# Designing a minibinder against a Staphylococcus N-acetyltransferase

The target was a Staphylococcus N-acetyltransferase, possibly one domain of it: MAEIKHGHNKFYVGDSEENPDAEMTYVPTGKDKIIIDHTGVDESLRGQGIAKQLVEAGVNYARENDIKILATCPFAKQVLEETPEYHDVLLKG

The starting design was a 74-residue minibinder: SSSIEDWFDEEIEEIFRDLKENEQELEEKIKKLKKSGKNKKEIEELEKFLKRTRKIIKEFKKRYDLKKKKKKSN

The site centred on target strand residues Thr25 to Thr29, Lys33, Ile35, Asp37 and Leu70, bordered by loops and the C-terminal tail. The binder's first helix lay along target Thr29 and Lys33, and its second crossed Val27, Ile35 and Asp37. All structures and binding effects here were computed rather than measured, and may be mistaken. Each step was compared with the parent sequence, meaning the best design up to that point.

## The first helix at target Thr29 and Lys33

Tyrosine in place of Leu19, in the first helix, was notable for greatly impairing predicted binding. The leucine had rested on target Thr29 and Ile35, whereas the variant could not be placed reliably on the target. The space probably suited a compact aliphatic side chain better than a large ring.

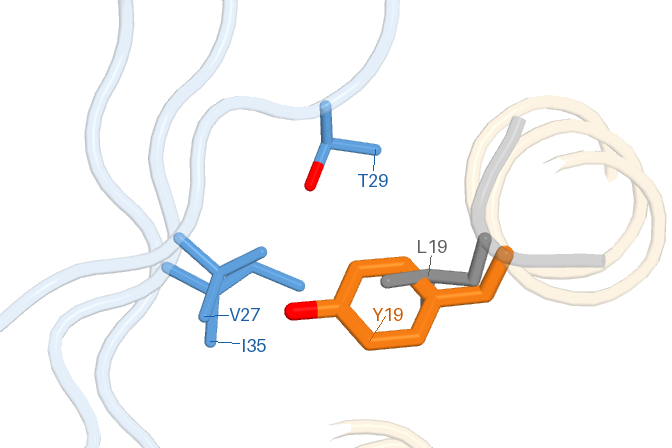
Tyrosine in place of binder Leu19 near target Val27, Thr29 and Ile35, with the old side chain gray, the new one orange and target residues blue. In every panel, a dashed line is a polar contact in that particular model; the discussion ignores those that don't recur across predictions.

With leucine in place of Ile12 and glutamate in place of Asp18, both in the first helix, predicted binding was better, and the pair was carried forward. Position 12 made no lasting contact either way. Binder Glu18 kept the salt bridge to target Lys33 and the contact with Gly30, but left Thr29 and approached the like-charged Asp32. Its longer reach may have eased the bridge, though the contacts showed no obvious gain.

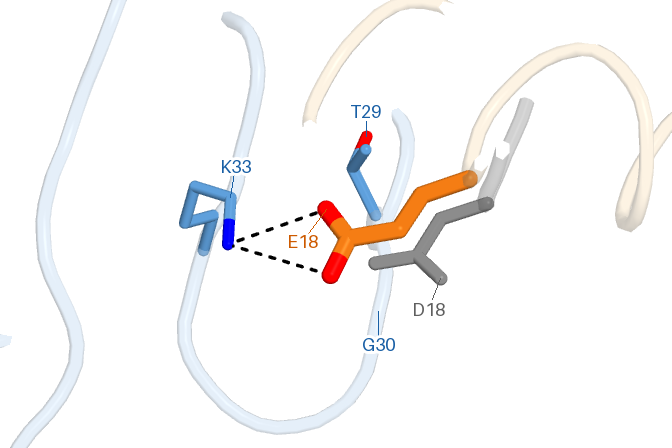
Glutamate in place of binder Asp18, with target Thr29, Gly30 and Lys33.

## The target's strands and their flanks

In the variant with valine in place of Glu11 (first helix) and lysine in place of Arg52 (second helix), predicted binding was far weaker than in the parent sequence. No dependable pose emerged. Glu11 had only grazed target Leu91, but Arg52 had hydrogen-bonded to Thr25 and the Tyr26 backbone while pairing with Asp37. Lysine keeps the charge without arginine's branched array of donors, a plausible cause, although valine may have contributed.

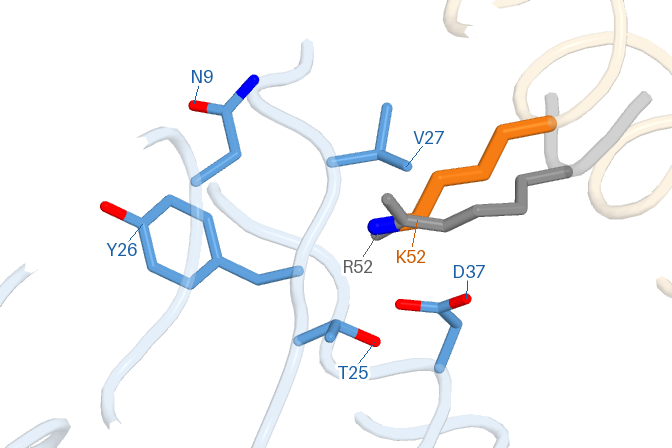
Lysine in place of binder Arg52, with target Thr25, Tyr26 and Asp37.

When phenylalanine was introduced in place of Glu11 and tyrosine in place of Ile56, predicted binding weakened sharply. Ile56, in the second helix, had nestled against target Val27, Ile35 and Asp37, and the variant had no convincing bound arrangement. Crowding at this central position seemed likelier than trouble at the peripheral position 11, but the two were not separated.

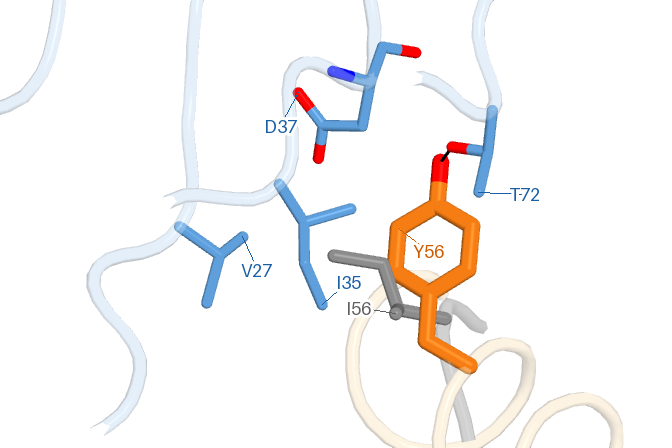
Tyrosine in place of binder Ile56, with target Val27, Ile35 and Asp37.

Against the parent sequence, tryptophan in place of Phe49 with tyrosine in place of Phe60 was computed to bind more weakly. Both second-helix positions kept their target partners: Asn9 and Val27 for position 49, and Ile35, Leu70 and Thr72 for position 60. The contacts therefore left the loss unexplained, though extra bulk or a hydroxyl on a largely nonpolar patch could have been costly.

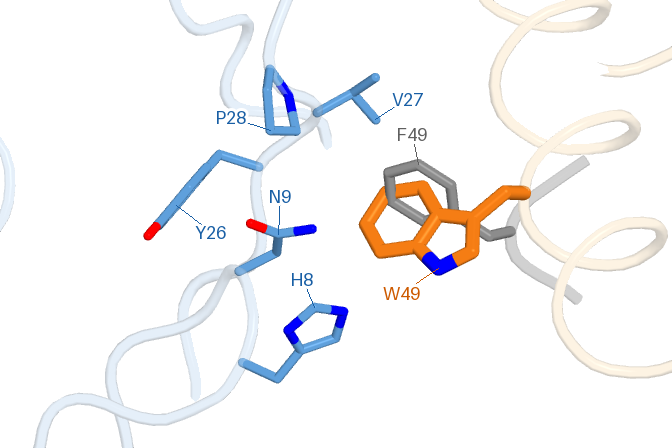
Tryptophan in place of binder Phe49, with target Asn9, Val27 and Pro28.

The next step, valine in place of Asn22 (first helix) and glutamate in place of Arg52, gave a binder predicted to be far looser, with no trustworthy pose. Valine could not reproduce the asparagine's hydrogen bond to the target Pro28 backbone, and glutamate would set a negative charge beside target Asp37. Either could have done the damage.

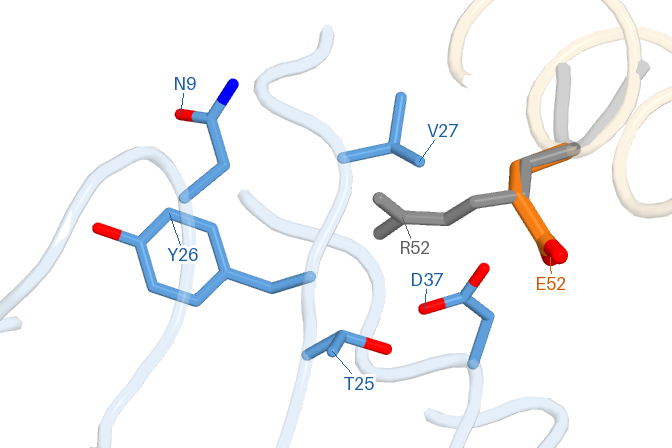
Glutamate in place of binder Arg52, laid onto the earlier design's pose, with target Thr25, Tyr26 and Asp37.

Arginine in place of Glu11 with tyrosine in place of Arg63 merited attention for impairing predicted binding. Position 11 went from brushing target Leu91 to holding a positive charge near Lys33. In the second helix, Arg63 had hydrogen-bonded to the target Ala71 backbone, while tyrosine found no steady partner. Repulsion and the lost bond may both have counted.

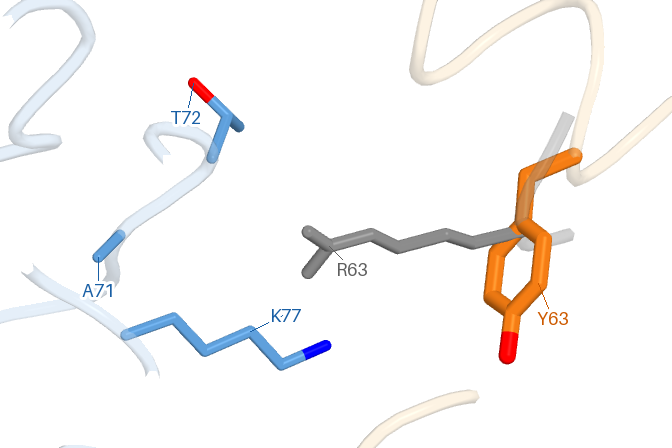
Tyrosine in place of binder Arg63, with target Ala71, Thr72 and Lys77.

## Along both binder helices

With asparagine in place of Phe8, in the N-terminal loop, and valine in place of Glu14, in the first helix, predicted binding was essentially unaffected, and the parent sequence stayed. A faint contact with target Gly93 and Glu14's salt bridge to Lys33 disappeared, as did binder Ile15's contact with Leu70. Binder Glu11 and Glu18 picked up target Gly93 and Thr29 respectively, perhaps compensating.

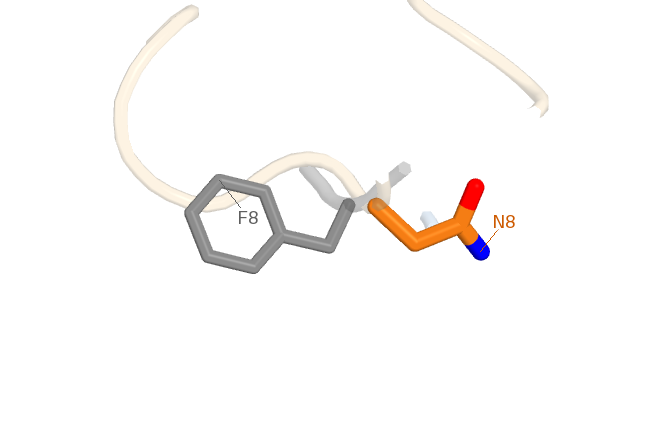
Asparagine in place of binder Phe8, with no target residue close enough to draw.

In the variant with leucine in place of Phe49, modelled binding was stronger, and it became the parent sequence. Leucine kept target Asn9 and Val27 and added Pro28. Binder Arg52 settled against Val27, and binder Asn22 moved its hydrogen bond from the backbone of Pro28 to that of Gly30. The smaller side chain apparently let the helices seat better, even though binder Glu45 now neighboured the target's Glu18.

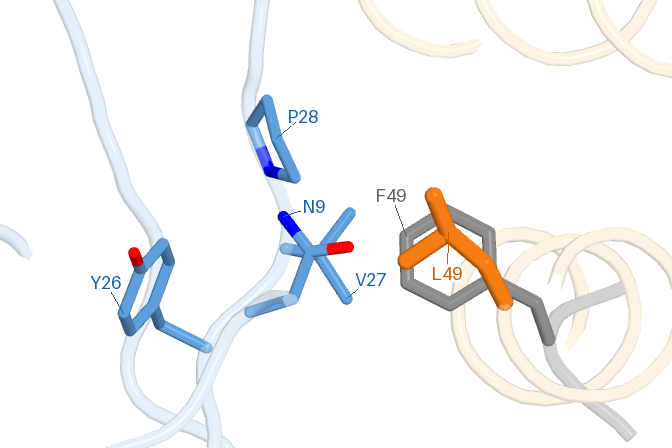
Leucine in place of binder Phe49, with target Asn9, Val27 and Pro28.

Once threonine was introduced in place of Leu26 (first helix) and methionine in place of Glu59 (second helix), predicted binding improved, and both were kept. Position 26 had no steady target contact before or after. Methionine lay against target Thr72, which glutamate had scarcely reached, so a flexible nonpolar chain may have suited that spot. Elsewhere, binder Glu45 gained target His8, binder Thr53 left Val27, and binder Arg63 drew away from the like-charged Lys77.

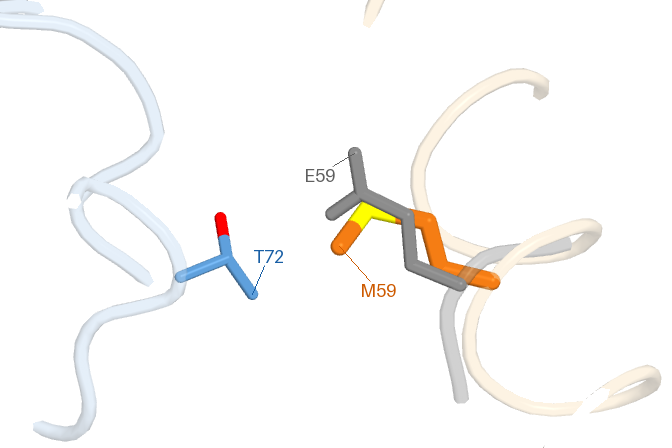
Methionine in place of binder Glu59, with target Thr72.

Set against the parent sequence, arginine in place of Gln24 was roughly equivalent in predicted binding and was not retained. Neither side chain at this first-helix position engaged the target.

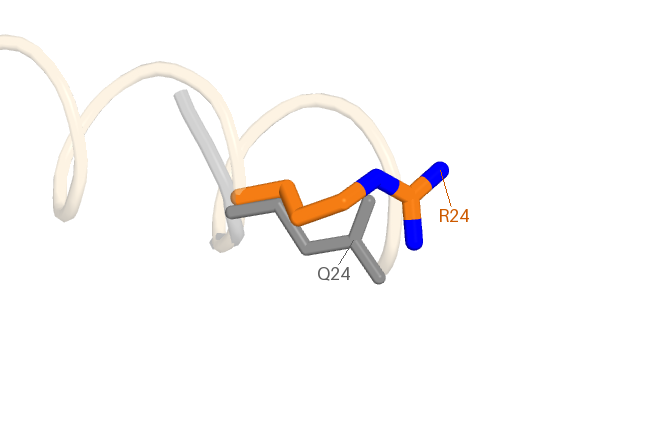
Arginine in place of binder Gln24, with no target residue close enough to draw.

The step with methionine in place of Glu11 and leucine in place of Ile56 gave a binder predicted to be on par with the parent sequence, which remained. Methionine packed against target Leu91 and Gly93, where glutamate had skimmed Lys92 and Gly93. Leucine held target Val27 and Ile35 but lost Asp37. A similarly sized aliphatic residue thus seemed tolerable at 56, unless gain and loss cancelled.

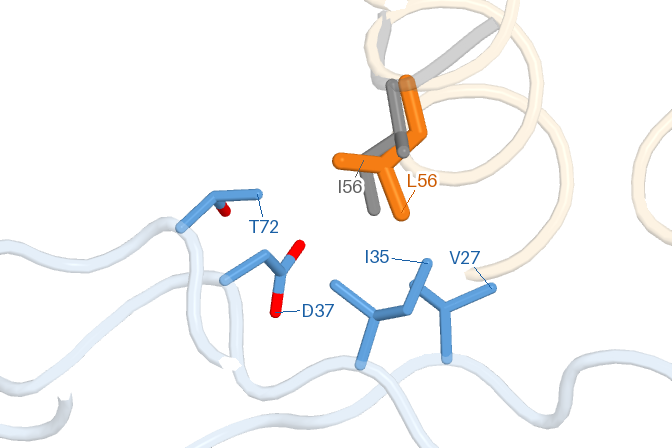
Leucine in place of binder Ile56, with target Val27, Ile35 and Asp37.

Valine in place of the binder's Glu18 with tyrosine in place of Leu49 was of interest for severely impairing predicted binding. Valine retained only target Thr29, giving up Gly30 and the Lys33 salt bridge, and tyrosine retained only Val27, giving up Asn9 and Pro28. Binder Asn22 lost its hydrogen bond, and binder Glu45 left target His8. Removing the acid and restoring a ring may each have unseated the helices.

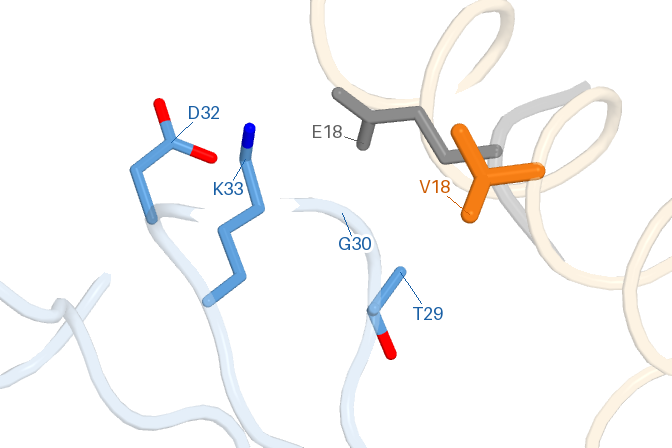
Valine in place of binder Glu18, with target Thr29, Gly30 and Lys33.

## The rim of the site and the target's tail

With serine in place of Phe8 and arginine in place of Glu45, predicted binding was better, and both were adopted. Position 8 had no steady contact in either form. In the second helix, Glu45 had sat near the target's acidic Glu17 and Glu18. Arginine kept the contact with target His8 and formed a salt bridge to target Glu18, probably turning repulsion into attraction. Binder Ser1 also gained a backbone hydrogen bond with target Gly93, so the credit could be shared.

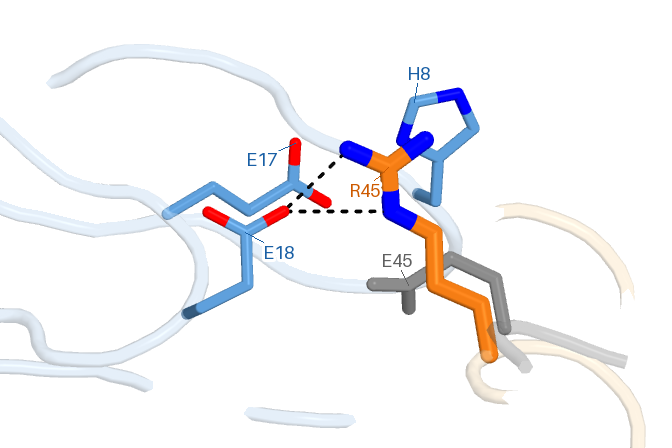
Arginine in place of binder Glu45, with target His8, Glu17 and Glu18.

In the variant with methionine in place of Glu11 and arginine in place of Lys62, predicted binding was about as strong as before, and neither was kept. Methionine only brushed target Lys92 and Gly93, where glutamate had packed on Gly93. Position 62, in the second helix, stayed out of steady contact.

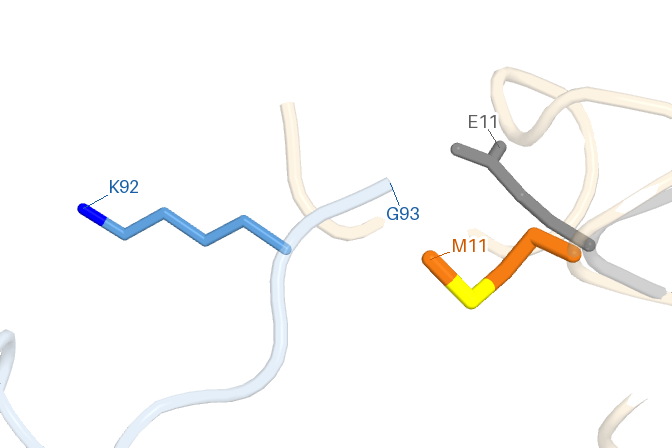
Methionine in place of binder Glu11, with target Lys92 and Gly93.

When proline was introduced in place of Ser3 (N-terminal loop) and glutamate in place of Leu66 (second helix), predicted binding stayed about the same, as did the parent sequence. Unlike serine, proline reached target Leu70 and Lys77. However, binder Ser1 lost its bond to Gly93 and binder Ser2 lost Glu81 and Leu90, which suggested an even trade. Neither residue at 66 engaged the target.

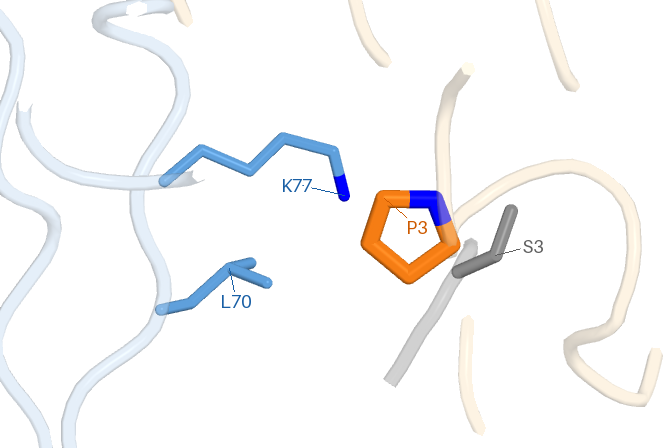
Proline in place of binder Ser3, with target Leu70 and Lys77.

## The whole interface

The best design overall carried Ser8, Leu12, Glu18, Thr26, Arg45, Leu49 and Met59. It was predicted to bind far better than the start, with a confidently modelled interface: SSSIEDWSDEELEEIFRELKENEQETEEKIKKLKKSGKNKKEIERLEKLLKRTRKIIKMFKKRYDLKKKKKKSN

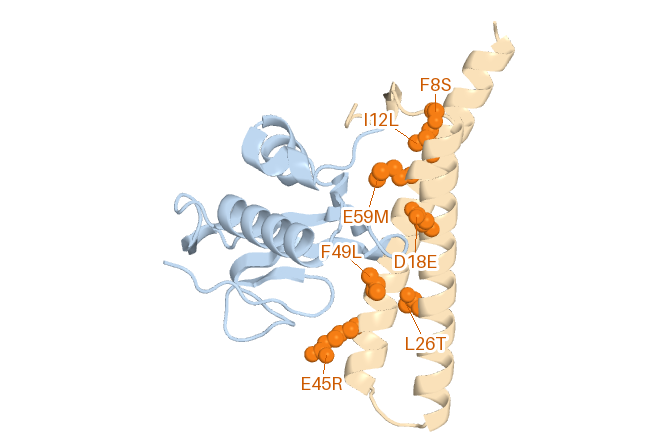
The final complex, with the target pale blue, the binder pale orange and side chains that differ from the start as orange spheres.

The predictions favored compact aliphatic residues over the target's strands: binder Leu19 on Thr29 and Ile35, Leu49 on Val27 and Pro28, and isoleucine or leucine at 56 on Val27 and Ile35. Binder Phe60 and Met59 extended this surface to target Leu70 and Thr72, while binder Ile4 and Trp7 covered Leu70 and, for Trp7, the tail.

Around that core, they favored binder Arg52 facing target Thr25, Tyr26 and Asp37, an acid at binder 18 for Lys33, binder Asn22 bonding to the target backbone, and binder Arg45 beside the acidic loop. They disfavored tyrosine at 19 and, with the caveat that these came in paired mutations, larger rings at 49, 56 or 60, replacement of Arg52, and a positive charge at 11 near target Lys33.